Designing a nanobody against a VapC family toxin

The target is a VapC family toxin from a bacterial type II toxin-antitoxin system. The site combines hydrophobic and charged residues on helices with a short loop of one cysteine and two asparagines.

Target sequence: MNYLIDTDVLIDWLRGKKTVLRFFQETKGVLYYSSITRKELLVGCNNISEKERILNLLRTMRIVRVDPVIALKASEFLNKYPNNPLYKSDSLIAATACVKKCFL

Starting nanobody: EVQLLESGGGLVQAGDSLRLSCAASGRTDSIYAMGWFRQAPGKEREFVAAISLVFDSTYYADSVKGRFTISRDNAKNTVYLQMNSLKPEDTAIYYCAAIRGYGPYKVYIESNYNYWGQGTQVTVSS

A model of the two together, with the target as the first chain:
Amino acid sequence: MNYLIDTDVLIDWLRGKKTVLRFFQETKGVLYYSSITRKELLVGCNNISEKERILNLLRTMRIVRVDPVIALKASEFLNKYPNNPLYKSDSLIAATACVKKCFL
Amino acid sequence: EVQLLESGGGLVQAGDSLRLSCAASGRTDSIYAMGWFRQAPGKEREFVAAISLVFDSTYYADSVKGRFTISRDNAKNTVYLQMNSLKPEDTAIYYCAAIRGYGPYKVYIESNYNYWGQGTQVTVSS
């Protein structure tokens, strides 16, 4: 089973949350992360040491880049529910999971 | 809700040391960072130091680097600020603050801190 790992799960992994550590140790599928997630994590880093820890973690997973197909899908989500307070990055993560057929 | 309680402030002479403590209680399970800000009379509140509970890293304002050390005790949900070689310009009200959330957050940006203590006075005489 393939998973798209989001920012919150990666932060919990860095925190050492036992349920998240167990998930990563026991999963048998492919782990993906979005290029958006990498950007969010790196922008929030306070120094180079934090950036290096993020990049080391991400090396164990496969990146999914936002391409025109994913971008169109995200636009469909935003247009479908115009009164829903869905943030731009949340719609791109949801669209990535939909296009890649990954669990979030 | 997170409640923060500072202690350890007081009056000291220049060159002395003080150790501030900040005990966190309530819903502490998703604290991202804890830190210290200070406000001197007639000045804006400024960042002093922070510790990331996610990265186990420390960060210091240039004005205190090398003199102050931030640390934590997870068993007691407590963060400490060891202040060495105190100067009269360190005189201020020191506030403990916490960022609760998933992140990522810049720890030196005041608006990212969503919980604040009441402050403790530190006065350094010449």

Numbering runs sequentially along each chain, not by an antibody scheme. All structures and binding outcomes here are computer predictions, not measurements. Each variant is made from, and ranked against, the best design so far, called the incumbent.

What happens with S30D in CDR1 and F55R in CDR2? The variant ranks far lower and has no reliable pose. Binder S30 only grazes target R15, but F55 rests against target L14, E50 and I54. Putting a charge into that partly hydrophobic patch is a plausible cause, though the two substitutions are not separated.

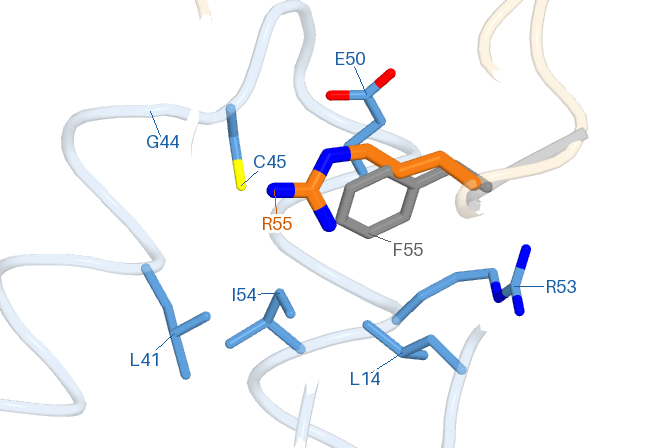
F55R overlaid on the earlier pose, with the old side chain gray, the new one orange and target residues, including L14, E50 and I54, blue. The close-ups each come from a single predicted structure, whose polar contacts are dashed; a bond that most other predictions lack is treated as absent in the text.

How does P104R in CDR3 fare? It ranks higher and becomes the incumbent. The proline lies against target L41 and G44, whereas the arginine finds no lasting partner. Binder Y32 gains packing on target R15, and Y105 reaches target I11 and the L41 backbone, although I31, F55 and S57 each give up a contact. Removing the rigid proline may let the loop settle differently.

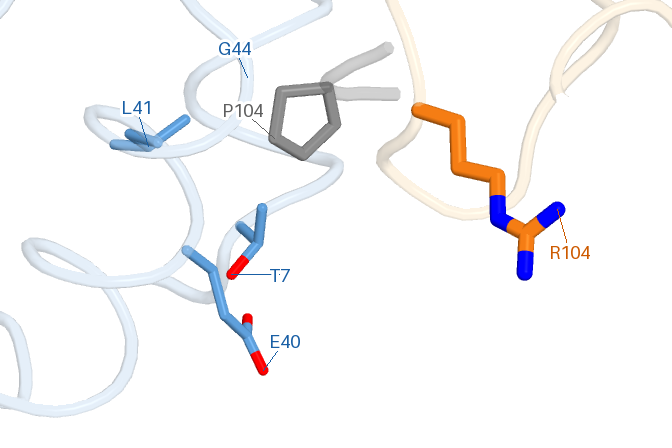
P104R beside target E40, L41 and G44.

What about F55Y with G103K in CDR3? This pair ranks far lower and cannot be placed with confidence. Tyrosine adds a hydroxyl to a ring seated against target E50, R53 and I54, while lysine adds bulk where glycine skims target D8 and I11. Either could crowd the interface.

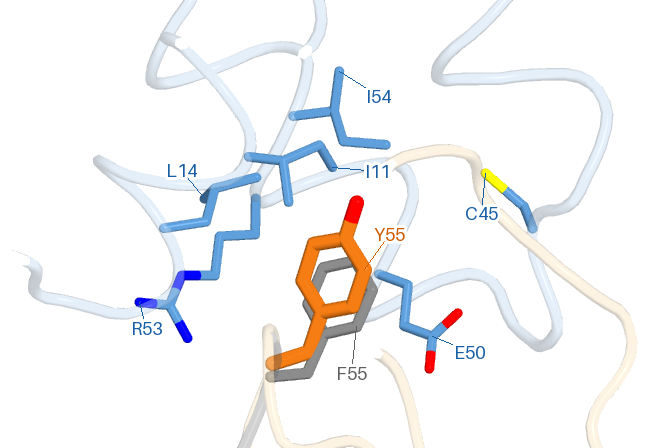
F55Y among target L14, E50, R53 and I54.

Where do Y32T in CDR1 and Y108H in CDR3 leave the design? It ranks lower. Binder Y32 hydrogen-bonds to target D8 and leans on I11 and R15, which the shorter threonine scarcely reaches. That loss seems more important than the faint touch on target N46 lost at binder position 108.

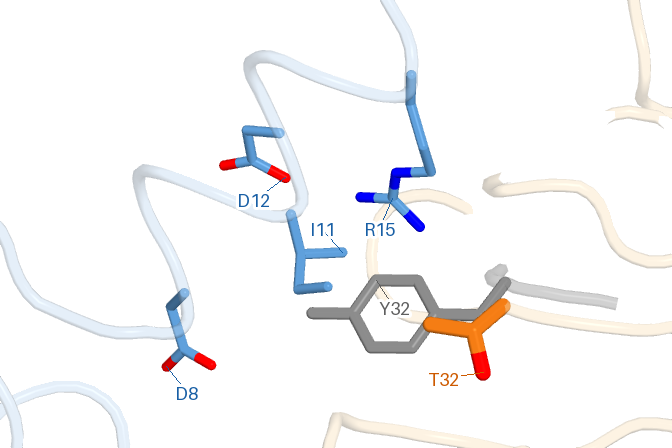
Y32T near target D8, I11 and R15.

Does Y102W in CDR3 make a difference? It ranks about the same, so the incumbent stays. Tyrosine only brushes target D8, while tryptophan, in a shifted pose, covers target I11, L41 and G44 and hydrogen-bonds to the E40 backbone. However, binder Y105 loses its hold on target I11 and L41, suggesting that one aromatic residue simply takes over from another.

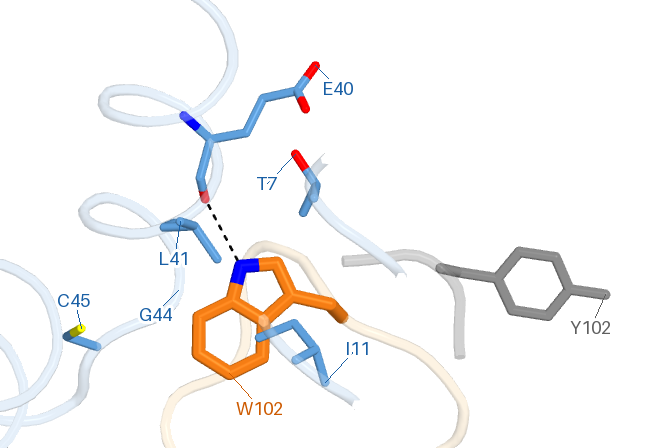
Y102W near target I11, E40, L41 and G44, with the old binder overlaid on the new pose.

And L53Y in CDR2 with Y108K? The ranking hardly moves, and neither is kept. Before and after, binder position 53 just grazes target R15, and position 108 target N46. Such marginal side chains appear to tolerate these substitutions.

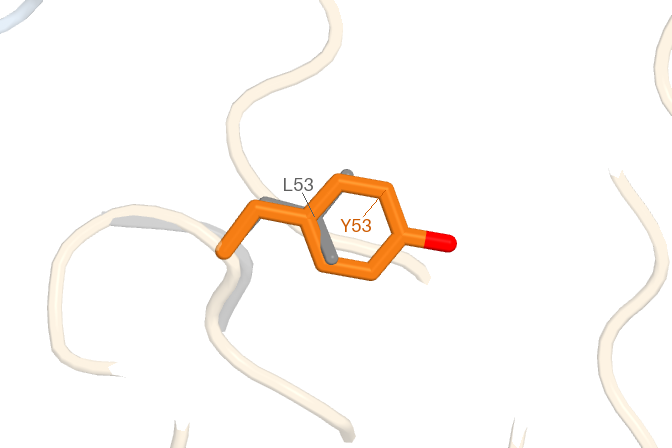
L53Y, with no target residue close enough to draw.

What follows from V54I in CDR2 and G101R in CDR3? The variant ranks lower, with an uncertain pose. Binder V54 nestles against target I11, L14 and R15, where isoleucine may be too large. Binder G101 has no stable contact, but arginine there could restrict the loop, so either may be responsible.

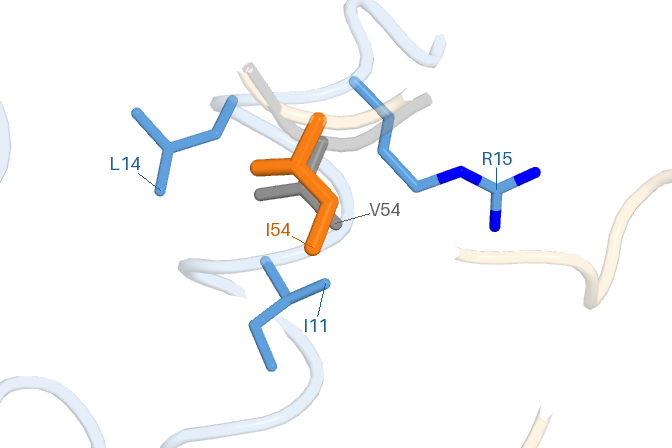
V54I beside target I11, L14 and R15.

How does F55Y do alongside K106R in CDR3? The result ranks far lower, and no dependable pose emerges. Binder K106 hydrogen-bonds to the target backbone at V43 and G44, an arrangement that arginine's broader tip might disturb. Still, a second steep drop involving F55Y suggests that the patch around target I54 disfavors the hydroxyl.

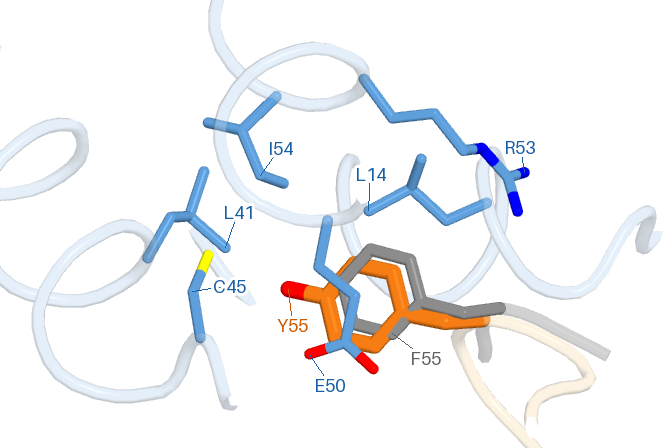
F55Y near target C45, E50, R53 and I54.

What if CDR3 takes both Y102T and Y108T? The design ranks far lower and lacks a convincing pose. The tyrosines make only glancing contact with target D8 and N46, respectively, so the contacts do not explain the drop.

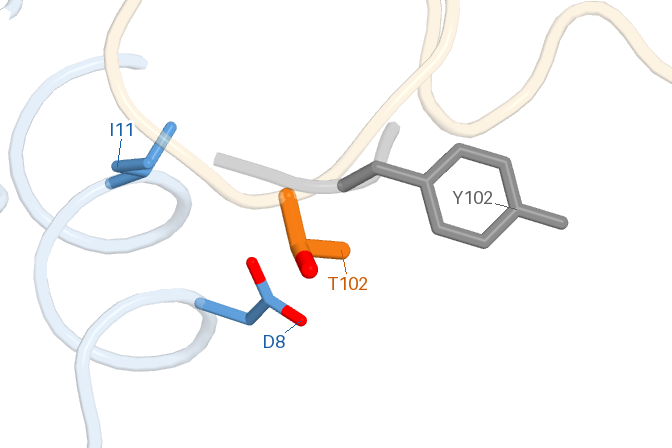
Y102T overlaid on the earlier pose, near target D8 and I11.

How do Y59H, at the end of CDR2, and N112D in CDR3 compare? Together they rank higher, and both are carried forward. Histidine keeps tyrosine's hydrogen bond to target E50 but not its packing on N46. The pose shifts, bringing binder S57 onto target E50 and the I31 backbone onto target R15, while Y105 leaves target I11 and L41. The smaller ring may let CDR2 approach more closely, though an indirect effect from position 112, which has no persistent contact, remains possible.

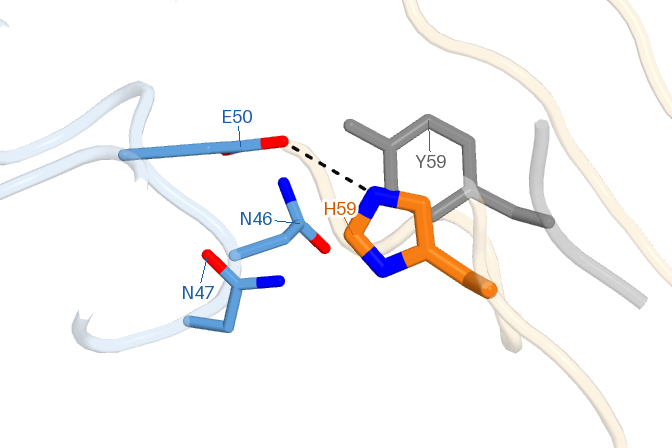
Y59H beside target N46, N47 and E50.

What comes of D29N in CDR1 with Y105W in CDR3? This variant ranks far lower, with no trustworthy placement. Both original residues hydrogen-bond through their backbones, D29 to target R15 and Y105 to target N46. Losing a negative charge near arginine, or fitting a larger ring beside the target loop, could upset that geometry.

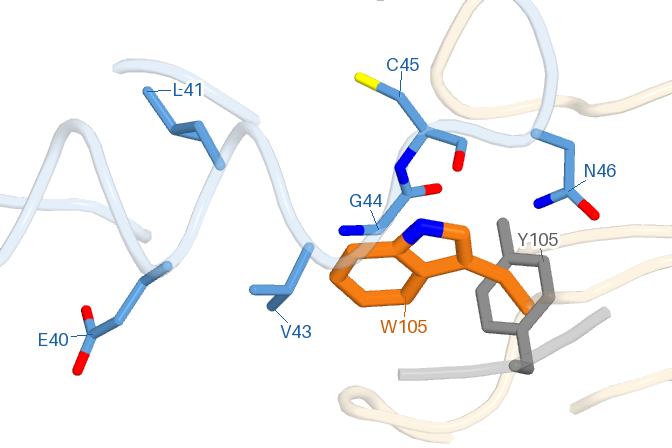
Y105W overlaid on the earlier pose, near target L41, G44, C45 and N46.

Where does D56Y in CDR2 land when paired with E110P in CDR3? It ranks higher, making this pair part of the incumbent. The aspartate has no regular partner, but tyrosine lies along target R15 and hydrogen-bonds to its backbone. The binder's L53 backbone also engages that arginine, and F55 gains target C45. Aromatic rings pack well against arginine, which may explain the gain, though proline 110 could help shape CDR3 without contacting the target.

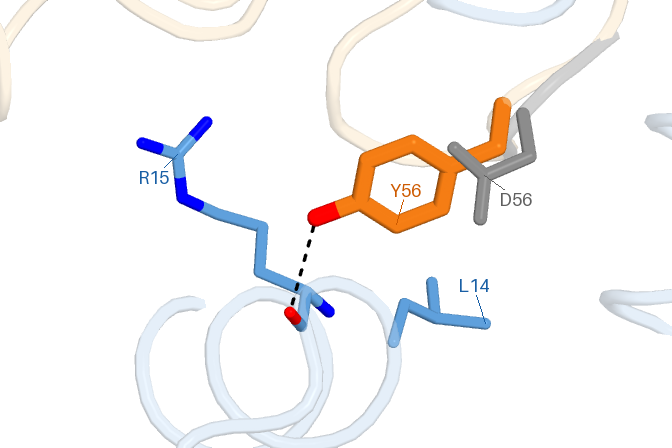
D56Y beside target L14 and R15.

What happens when V54I is combined with the reversal H59Y? The combination ranks lower. Isoleucine meets target I11, L14 and R15 just as valine does, and tyrosine even adds target N47. Yet binder L53 loses its bond to target R15, Y56 its packing there, and V107 its packing on target N46. The larger side chains may unseat their neighbors.

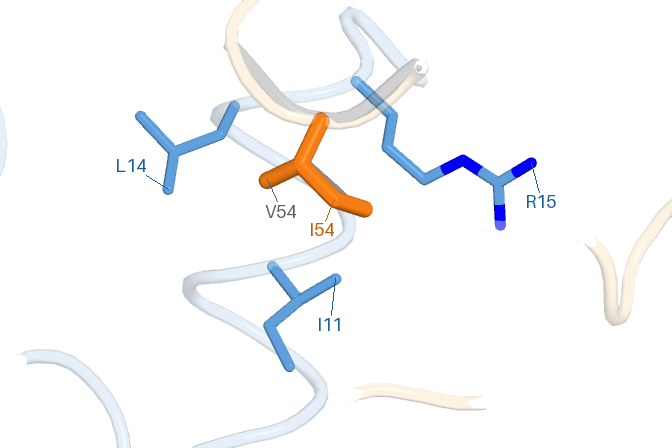
V54I against target I11, L14 and R15.

How about Y32D with F55Q? The variant ranks far lower, and its pose is unresolved. Binder Y32 covers target I11 and R15, while F55 covers target C45, E50 and I54. Smaller polar groups probably cannot replace those broad surfaces, even with aspartate's potential attraction to arginine.

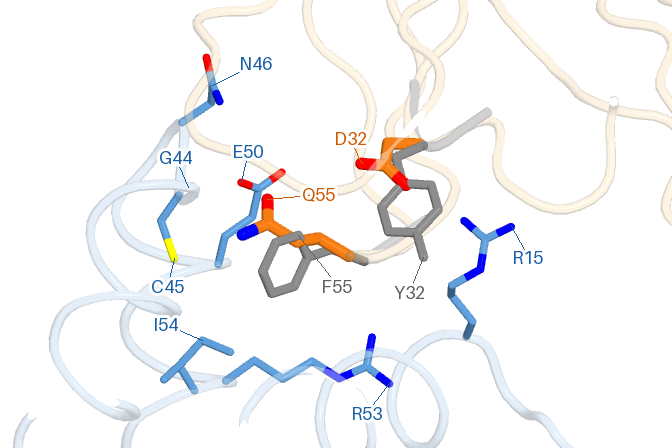
F55Q and Y32D overlaid on the earlier pose, near target R15, C45, E50 and I54.

And Y32W with F55W, at the same positions? These also rank far lower, again without a credible pose. Tryptophan preserves aromatic character next to target R15 and I54, so size or shape seems to matter at one or both positions.

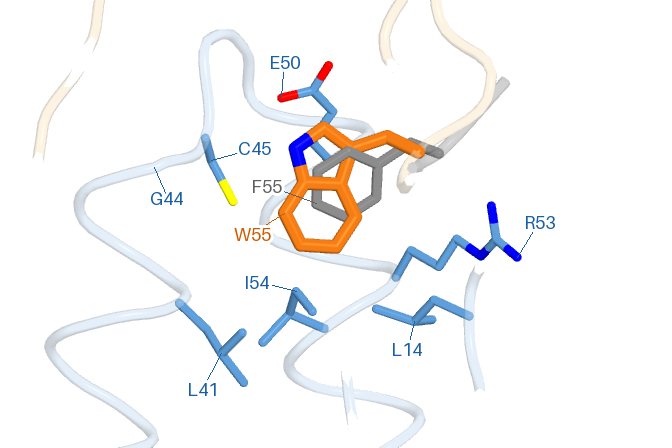
F55W among target L14, C45, E50 and I54.

What does T58I in CDR2 do on its own? It ranks lower. Neither side chain holds a contact with the target, but binder L53 loses target R15, V54 loses target I11, and H59 stops packing on target N46. Threonine may therefore support the shape of CDR2.

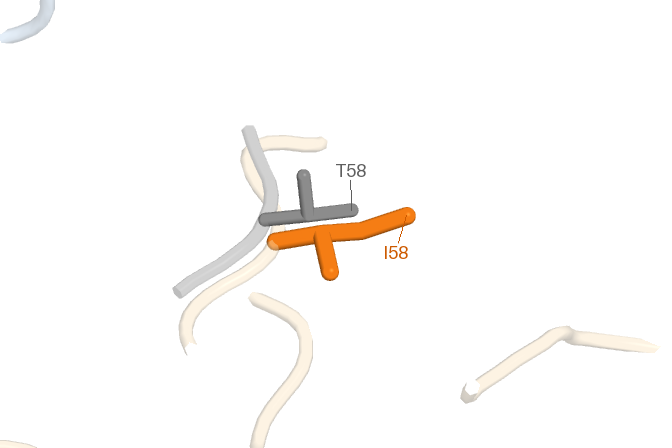
T58I, with no target residue within drawing range.

The best design carries Y59H, D56Y, P104R, E110P and N112D. It ranks far higher than the start, and its predicted interface is moderately confident.

Final nanobody: EVQLLESGGGLVQAGDSLRLSCAASGRTDSIYAMGWFRQAPGKEREFVAAISLVFYSTHYADSVKGRFTISRDNAKNTVYLQMNSLKPEDTAIYYCAAIRGYGRYKVYIPSDYNYWGQGTQVTVSS

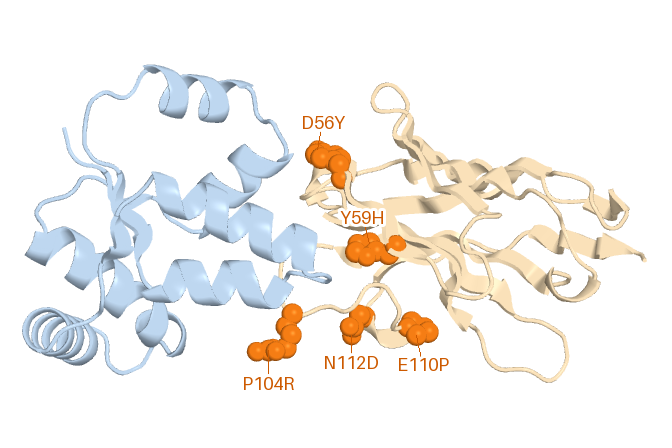
The final complex, with the target pale blue, the binder pale orange and side chains that differ from the start as orange spheres.

The predictions favor a binder that surrounds target R15, using aromatic side chains at 32 and 56 and backbone hydrogen bonds from 29, 31 and 53. CDR2 carries much of the interface, with a compact valine at 54 against target I11 and L14, phenylalanine at 55 against target I54, and serine at 57 and histidine at 59 as hydrogen-bond partners for target E50. In CDR3, an aromatic ring at 102 covers target I11, L41 and G44, the backbones of 105 and 107 hold target N46, and arginine is preferred to proline at 104.

Above all, the predictions favor leaving binder F55 alone: every variant that replaces it ranks far lower, although each carries a second substitution. With the same caveat, they argue against replacing Y32, shrinking Y102, or enlarging V54 or Y105. They also disfavor isoleucine at 58, showing that a position can matter without a contact of its own.